The target was the flavodoxin-like domain of pyruvate dehydrogenase [NADP(+)] from Cryptosporidium parvum.

Target sequence: MHVLYGTETGNSEEVAQYIQSQLVSRGYSSSSLNLDDLDIDEFLNPDKFSTVIIVTSTSGQGEFPGSSGILYEALLKKHLENQDDKFCSFMRFGIFGLGDSNYVFFNEAAKKWDKLLLDCGAVRIGAVGMGDDQSEEKYETELIEWLPDYL

Starting minibinder sequence: SHPDDTPADRAGKAEIRKLLKELRASDKITSIEQVMVNVYLEKIKELSFKDFTRIGVRRVQRYVPHPTPEFQVLLNLLIKYDGMVNN

The two are predicted to dock like this:
């Protein structure tokens, strides 16, 4: 199970590494990979990414962090070109967002990934994790409740 | 043109296609909105106007929840024509 992260400042990478360490400690094979480094053909490889966790923040005006929007847009284009092609049907996924409820675009990138992957035929494991920087322990508040469904 | 299109439908397609070309050239819409515009320029050739407007409204509402003011003009036009040809 790979943990794929979208980050602007490194916080999503740290969360992805934490999740990966928890999986390894329980005997799973797991790695942490940056969404900026994947093209669409790599992402859609069922031998590599049959089960994934996506960890992403939301940047600016509800935009994808770093350059992770490039992969999202390529997937969206493929989906809109043929909505009957469920090209992610091999995929099971989880999503954890690093958000801040003081902003109008609360976890927008995570919500967009969830919606698109479901529309492309993927199956979500558990609920979308909605990390909130305003919580008492920041995103850790939501992370400790969300993570057990994937272990 | 699609065989199911009426003369009014073809006029509606021409209006929407003109707006899509203007949006494609615009620097004031988002990159996701540009993806939508580029796809719609192909889909308007492939689909009946009735199907294009109905599907077009649904796709914008699902993937562009916060449209820019320029892209909102397209959404409003799609809604108008969807109401005219699908009611």
């Amino acid at each position: 199970m790979h943990v794929l992260y979208g980050t602007e400042t490194g916080n999503s990478e740290e969360v992805a590494q934490y999740i990966q360490s928890q999986l390894v400690s329980r005997g799973y094979s797991s790695s942490s990979l940056n969404l900026d480094d994947l093209d669409i053909d790599e992402f859609l490889n069922p031998d590599k990414f049959s089960t994934v966790i996506i960890v992403t923040s939301t940047s600016g005006q509800g935009e994808f962090p770093g350059s992770s929007g490039i992969l999202y847009e390529a997937l969206l284009k493929k989906h809109l070109e043929n909505q009957d092609d469920k090209f992610c049907s091999f995929m099971r996924f989880g999503i954890f967002g690093l958000g801040d409820s003081n902003y109008v675009f609360f976890n927008e990138a995570a919500k967009k990934w969830d919606k698109l992957l479901l529309d492309c035929g993927a199956v979500r494991i558990g609920a979308v994790g909605m990390g909130d920087d305003q919580s008492e322990e920041k995103y850790e508040t939501e992370l400790i409740e969300w993570l057990p469904d994937y272990l | 043109s699609h065989p199911d299109d009426t003369p009014a439908d073809r006029a509606g397609k021409a209006e929407i296609r003109k707006l899509l070309k203007e949006l494609r050239a615009s620097d004031k819409i988002t990159s996701i909105e540009q993806v939508m515009v580029n796809v719609y320029l192909e889909k308007i050739k492939e689909l009946s106007f009735k199907d294009f407007t109905r599907i077009g409204v649904r796709r914008v509402q699902r993937y562009v929840p916060h449209p820019t003011p320029e892209f909102q003009v397209l959404l409003n036009l799609l809604i108008k024509y969807d109401g005219m040809v699908n009611n």

All structures were predicted, and each effect came from comparing computed interfaces rather than from measurement.

## Trial 1

The binder received p.Arg54Lys, p.Arg59Lys and p.Val64Ile. Only Arg59 had steadily touched the target, packing against Leu80 and Gln83 and hydrogen-bonding to both. Predicted affinity held steady, and the parent sequence was retained. Lys59 kept the packing but bonded to target His79 instead, suggesting that another long polar side chain could serve here.

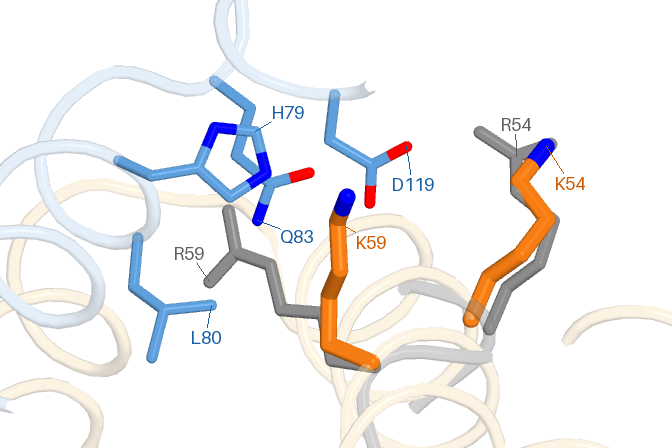
Binder p.Arg59Lys and p.Arg54Lys, with old side chains gray, new ones orange, and target His79, Leu80, Gln83 and Asp119 blue. These views use one predicted model apiece and draw its polar contacts as dashes; some don't hold up in repeat predictions, and the text doesn't count them.

## Trial 2

This trial combined p.Ile32Val, p.Arg59Lys, p.Arg62Leu and p.Tyr63Lys. Binder Ile32 had rested against target Tyr72 and Glu73, and Arg62 had formed a salt bridge with target Asp119. Binder Tyr63 had lain among target Leu76, His79, Leu80 and Lys115, hydrogen-bonding to His79 and Asp119. The mutant was expected to bind far less avidly than the parent sequence. It could not be placed reliably, perhaps because aromatic packing and charge pairing were removed together.

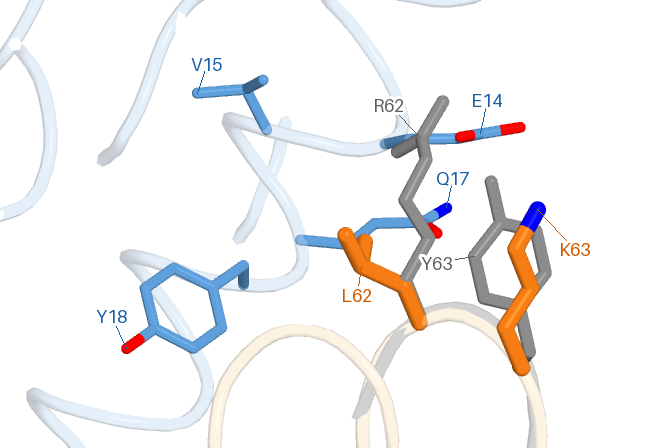
Binder p.Tyr63Lys and p.Arg62Leu, with the old binder overlaid on the new pose beside target Glu14, Val15, Gln17 and Tyr18.

## Trial 3

Here p.Tyr63Lys accompanied p.Val39Ile and p.Pro65Tyr. Beyond the tyrosine's contacts, binder Val39 had met target Leu80, and Pro65 had grazed target Glu108. The variant showed far poorer predicted binding. No dependable arrangement emerged, and the loss of Tyr63, shared with the previous trial, was a plausible but unisolated cause.

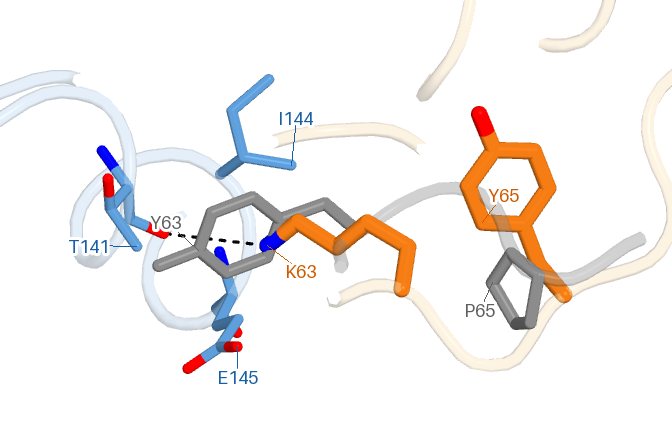
Binder p.Tyr63Lys and p.Pro65Tyr, with the old binder overlaid on the new pose beside target Thr141, Ile144 and Glu145.

## Trial 4

The mutations p.Arg54Lys, p.Val64Ile and p.Gly83Lys altered binder residues without steady target contacts. Binding was predicted to weaken relative to the parent sequence. The new residues also made none, but binder Val35 lost its packing against target Glu73 and Leu76 while contacts formed elsewhere. The first two mutations had been tolerated in Trial 1, casting suspicion on Lys83, although any effect was presumably indirect.

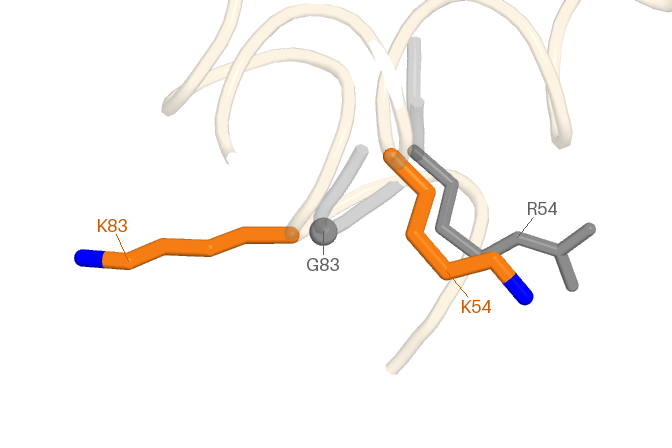
Binder p.Arg54Lys and p.Gly83Lys, with no target residue near enough to draw.

## Trial 5

The mutation p.Lys43Asn replaced a lysine that had leaned on target Glu81 and hydrogen-bonded to its backbone. Applied to the parent sequence, it was predicted to be binding-neutral and was not kept. The shorter Asn43 made no lasting contact, suggesting that this bond contributed little.

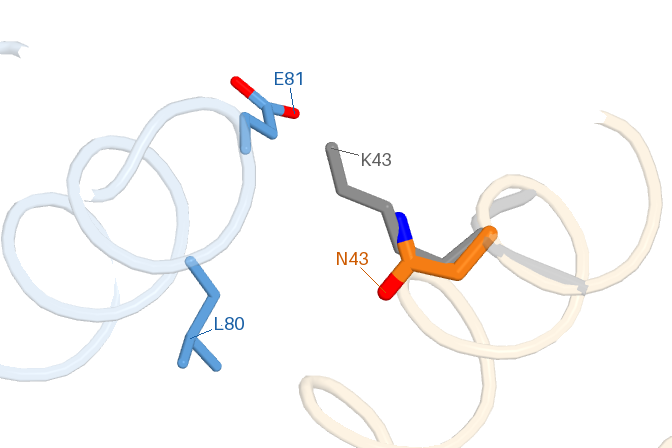
Binder p.Lys43Asn with target Leu80 and Glu81.

## Trial 6

The binder was modified through p.Ser31Asn, p.Arg62Tyr, p.Tyr63Gln and p.His66Arg. Ser31 had hydrogen-bonded to target Glu73, Arg62 and Tyr63 had engaged target Lys115 and Asp119, and His66 had touched target Phe105. Computed affinity fell sharply. The binder's placement became uncertain, consistent with a need for Tyr63, although any of the mutations could have contributed.

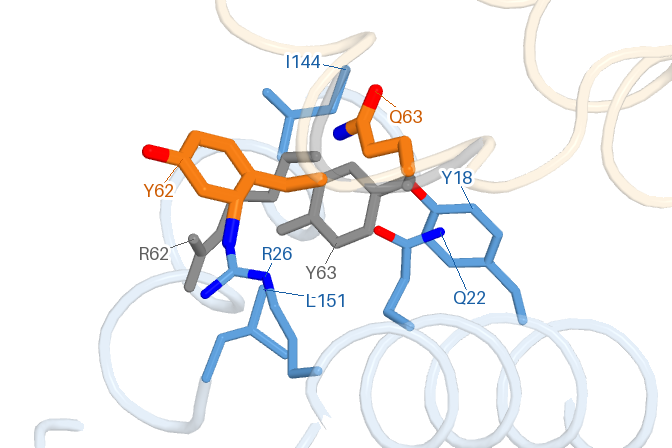
Binder p.Tyr63Gln and p.Arg62Tyr, with the old binder overlaid on the new pose beside target Tyr18, Gln22, Arg26, Ile144 and Leu151.

## Trial 7

The single mutation p.His66Tyr changed the binder loop residue lying against target Phe105. This mutant was expected to bind much less avidly than the parent sequence. No trustworthy complex was obtained, possibly because the larger ring could not be accommodated beside the phenylalanine.

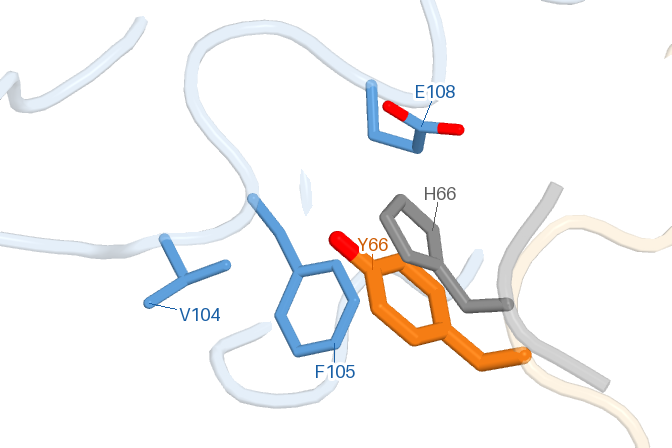
Binder p.His66Tyr with target Val104, Phe105 and Glu108.

## Trial 8

The mutations p.Ile16Leu, p.Ala25Lys, p.Ile29Val and p.Gln34Lys affected binder positions lacking persistent target contacts. The variant showed essentially unchanged modelled binding and was set aside. The replacements likewise stayed clear of the target, which probably explained their tolerance.

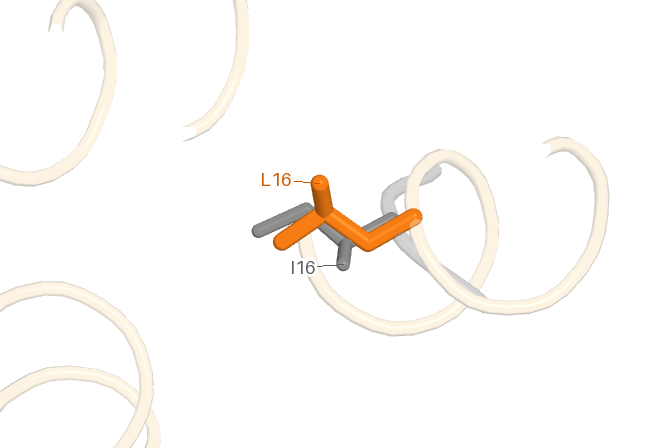
Binder p.Ile16Leu, with no target residue near enough to draw.

## Trial 9

This trial joined p.Arg24Glu, p.Gln34Lys and p.His66Asn. Of the original binder residues, only His66 had a steady partner, target Phe105. Binding was predicted to improve slightly, and all three mutations entered the parent sequence. Asn66 merely brushed that phenylalanine, while Glu24 and Lys34 made no stable contact. Close packing at position 66 thus appeared dispensable, but the contacts did not explain the gain.

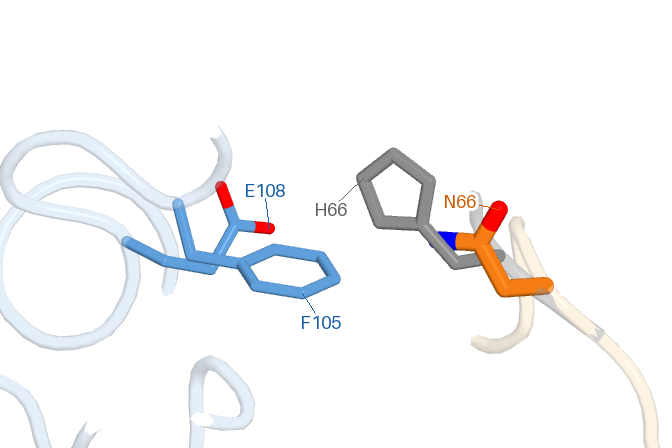
Binder p.His66Asn with target Phe105 and Glu108.

## Trial 10

The mutation p.Ser31His replaced the serine hydrogen-bonded to target Glu73. Applied to the parent sequence, it slightly disfavored predicted binding. His31 lay against the glutamate without that bond, and binder Ile32 traded contact with target Glu73 for Lys112. The largely neutral ring may have compensated incompletely for the lost polar interaction.

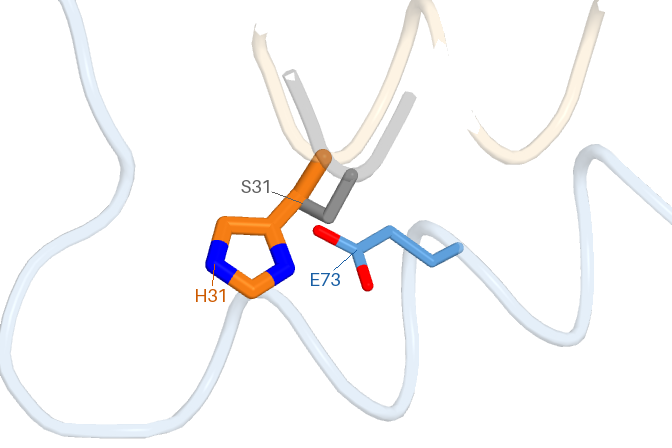
Binder p.Ser31His with target Glu73.

## Trial 11

Through p.Asp82Asn, the binder was modified at a fourth-helix position with no regular target contact. Its predicted affinity dropped steeply. No reliable binding geometry remained, a result the contacts did not explain; the acidic group may have supported the binder's own fold.

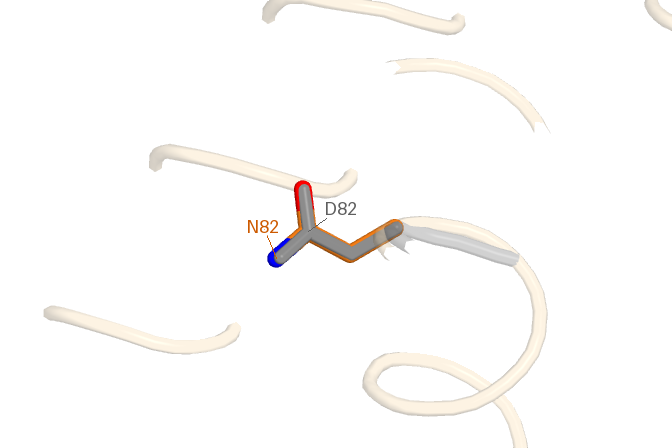
Binder p.Asp82Asn, with the old binder overlaid on the new pose and no target residue near enough to draw.

## Trial 12

With p.Ser31Lys, the hydrogen-bonding partner of target Glu73 was again replaced. The mutant was expected to bind about as well as the parent sequence, which was retained. Like histidine, Lys31 packed against the glutamate without a hydrogen bond, but its positive charge may have offset the loss.

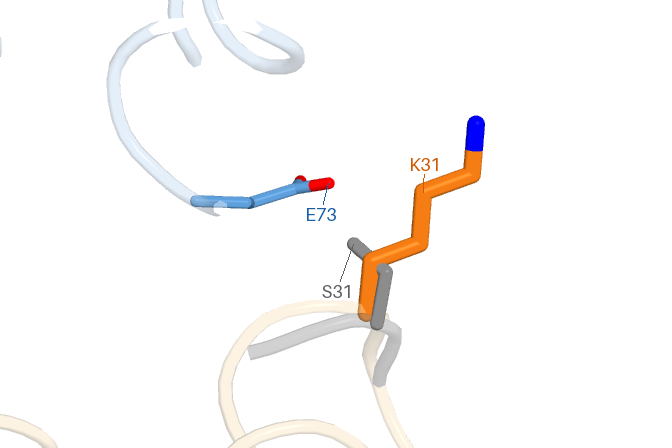
Binder p.Ser31Lys with target Glu73.

## Trial 13

This trial combined p.Ser31Lys, p.Val35Ser and p.Tyr63Lys. Ser31 had bonded to target Glu73, Val35 had touched target Glu73 and Lys77, and Tyr63 had engaged target Leu76, His79, Leu80 and Asp119. The variant showed much poorer computed binding and could not be positioned with confidence. Since Lys31 alone was tolerated, removal of the valine, the tyrosine or both was the likelier cause.

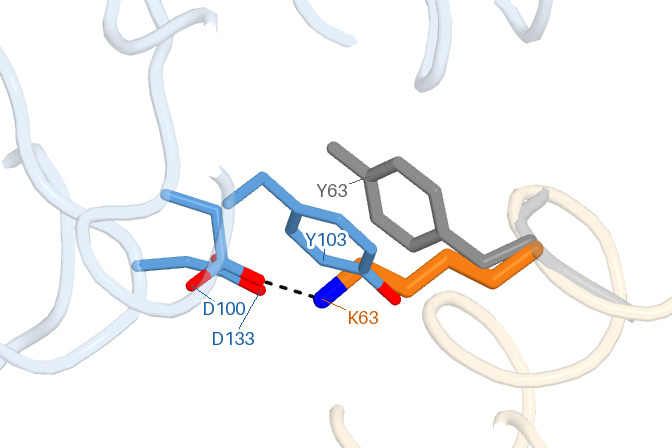
Binder p.Tyr63Lys, with the old binder overlaid on the new pose beside target Asp100, Tyr103 and Asp133.

## Trial 14

The mutation p.Ile32Asn substituted an amide for the hydrocarbon side chain against target Tyr72 and Glu73. Binding was predicted to weaken greatly relative to the parent sequence. No credible complex formed, suggesting that the target's tyrosine needed a nonpolar partner, since burying an unpaired amide is costly.

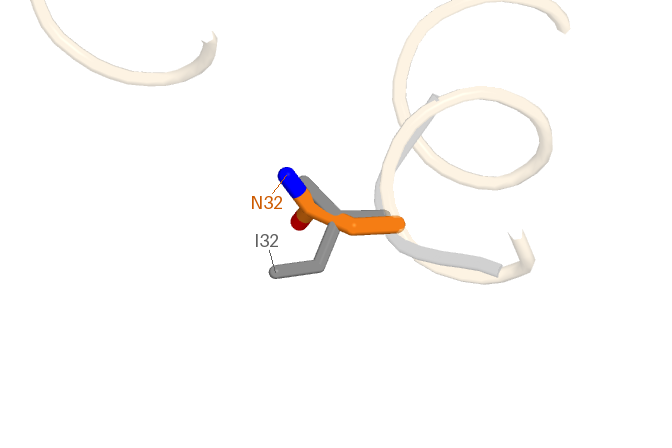
Binder p.Ile32Asn, with the old binder overlaid on the new pose and no target residue near enough to draw.

## Trial 15

The mutation p.Arg59Gln replaced an arginine that had contacted target Leu80 and Gln83, hydrogen-bonding to the latter. Applied to the parent sequence, it favored predicted binding and was carried forward. Gln59 made the same contacts, so these did not explain the gain. A neutral amide may have supplied the bond at a lower cost of shedding water than arginine or lysine.

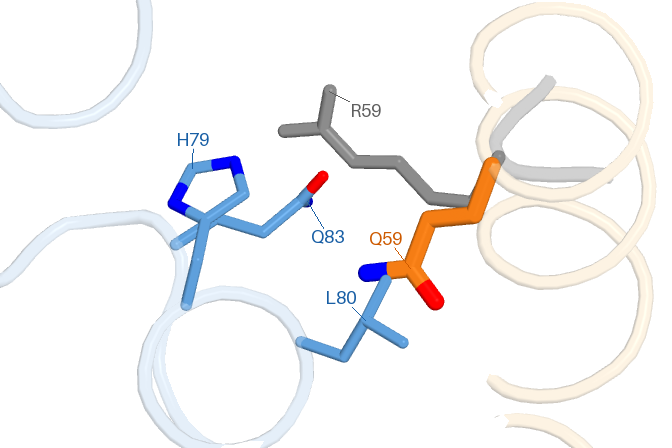
Binder p.Arg59Gln with target His79, Leu80 and Gln83.

## Trial 16

The binder was modified through p.Ala25Lys, p.Met36Phe, p.Asn76Asp and p.Gly83Ala. Only Met36 had consistently touched the target, at Leu80. Predicted affinity rose, and all four mutations were kept. Phe36 preserved that contact, binder Val35 gained one with target Leu76, and binder Tyr63 lost its own with target Leu80. A rigid ring may have covered the leucine better than flexible methionine, but its contribution was not isolated.

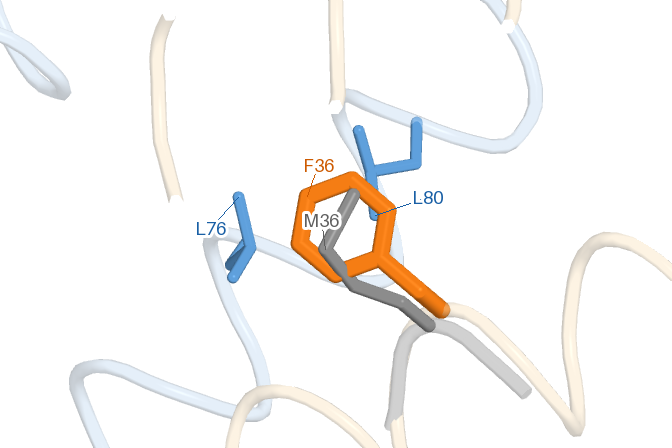
Binder p.Met36Phe with target Leu76 and Leu80.

## Final design and interface preferences

The best design carried p.Arg24Glu, p.Ala25Lys, p.Gln34Lys, p.Met36Phe, p.Arg59Gln, p.His66Asn, p.Asn76Asp and p.Gly83Ala. Its interface was confidently modelled, and it was predicted to bind far better than the starting design.

Final sequence: SHPDDTPADRAGKAEIRKLLKELEKSDKITSIEKVFVNVYLEKIKELSFKDFTRIGVRQVQRYVPNPTPEFQVLLDLLIKYDAMVNN

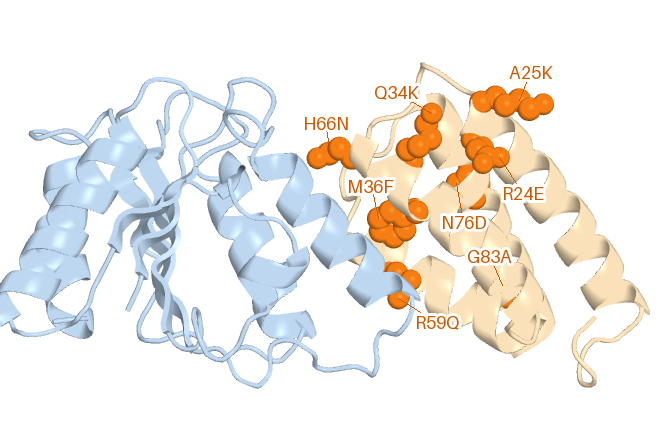
The final complex, with the target pale blue, the binder pale orange and side chains differing from the start as orange spheres.

The predictions favored a nonpolar face on the binder's second helix, formed by Ile32, Val35, Phe36 and Val39, against the target helix running through Glu73, Leu76, Lys77 and Leu80. On the third helix, they favored a neutral Gln59 bonded to target Gln83, and an aromatic Tyr63 that packed against target Leu76 and Leu116 while bonding to His79 and Asp119. Binder Arg62 supplied a salt bridge to that aspartate. Neither Arg62 nor Tyr63 was mutated alone, but every variant lacking the tyrosine fared far worse.

Binder position 31 accepted serine or lysine, position 43 lysine or asparagine, and position 66 histidine or asparagine. The predictions argued against a polar amide at 32, a bulky tyrosine at 66 and, more mildly, histidine at 31. They also favored keeping binder Asp82, even though it made no steady contact with the target.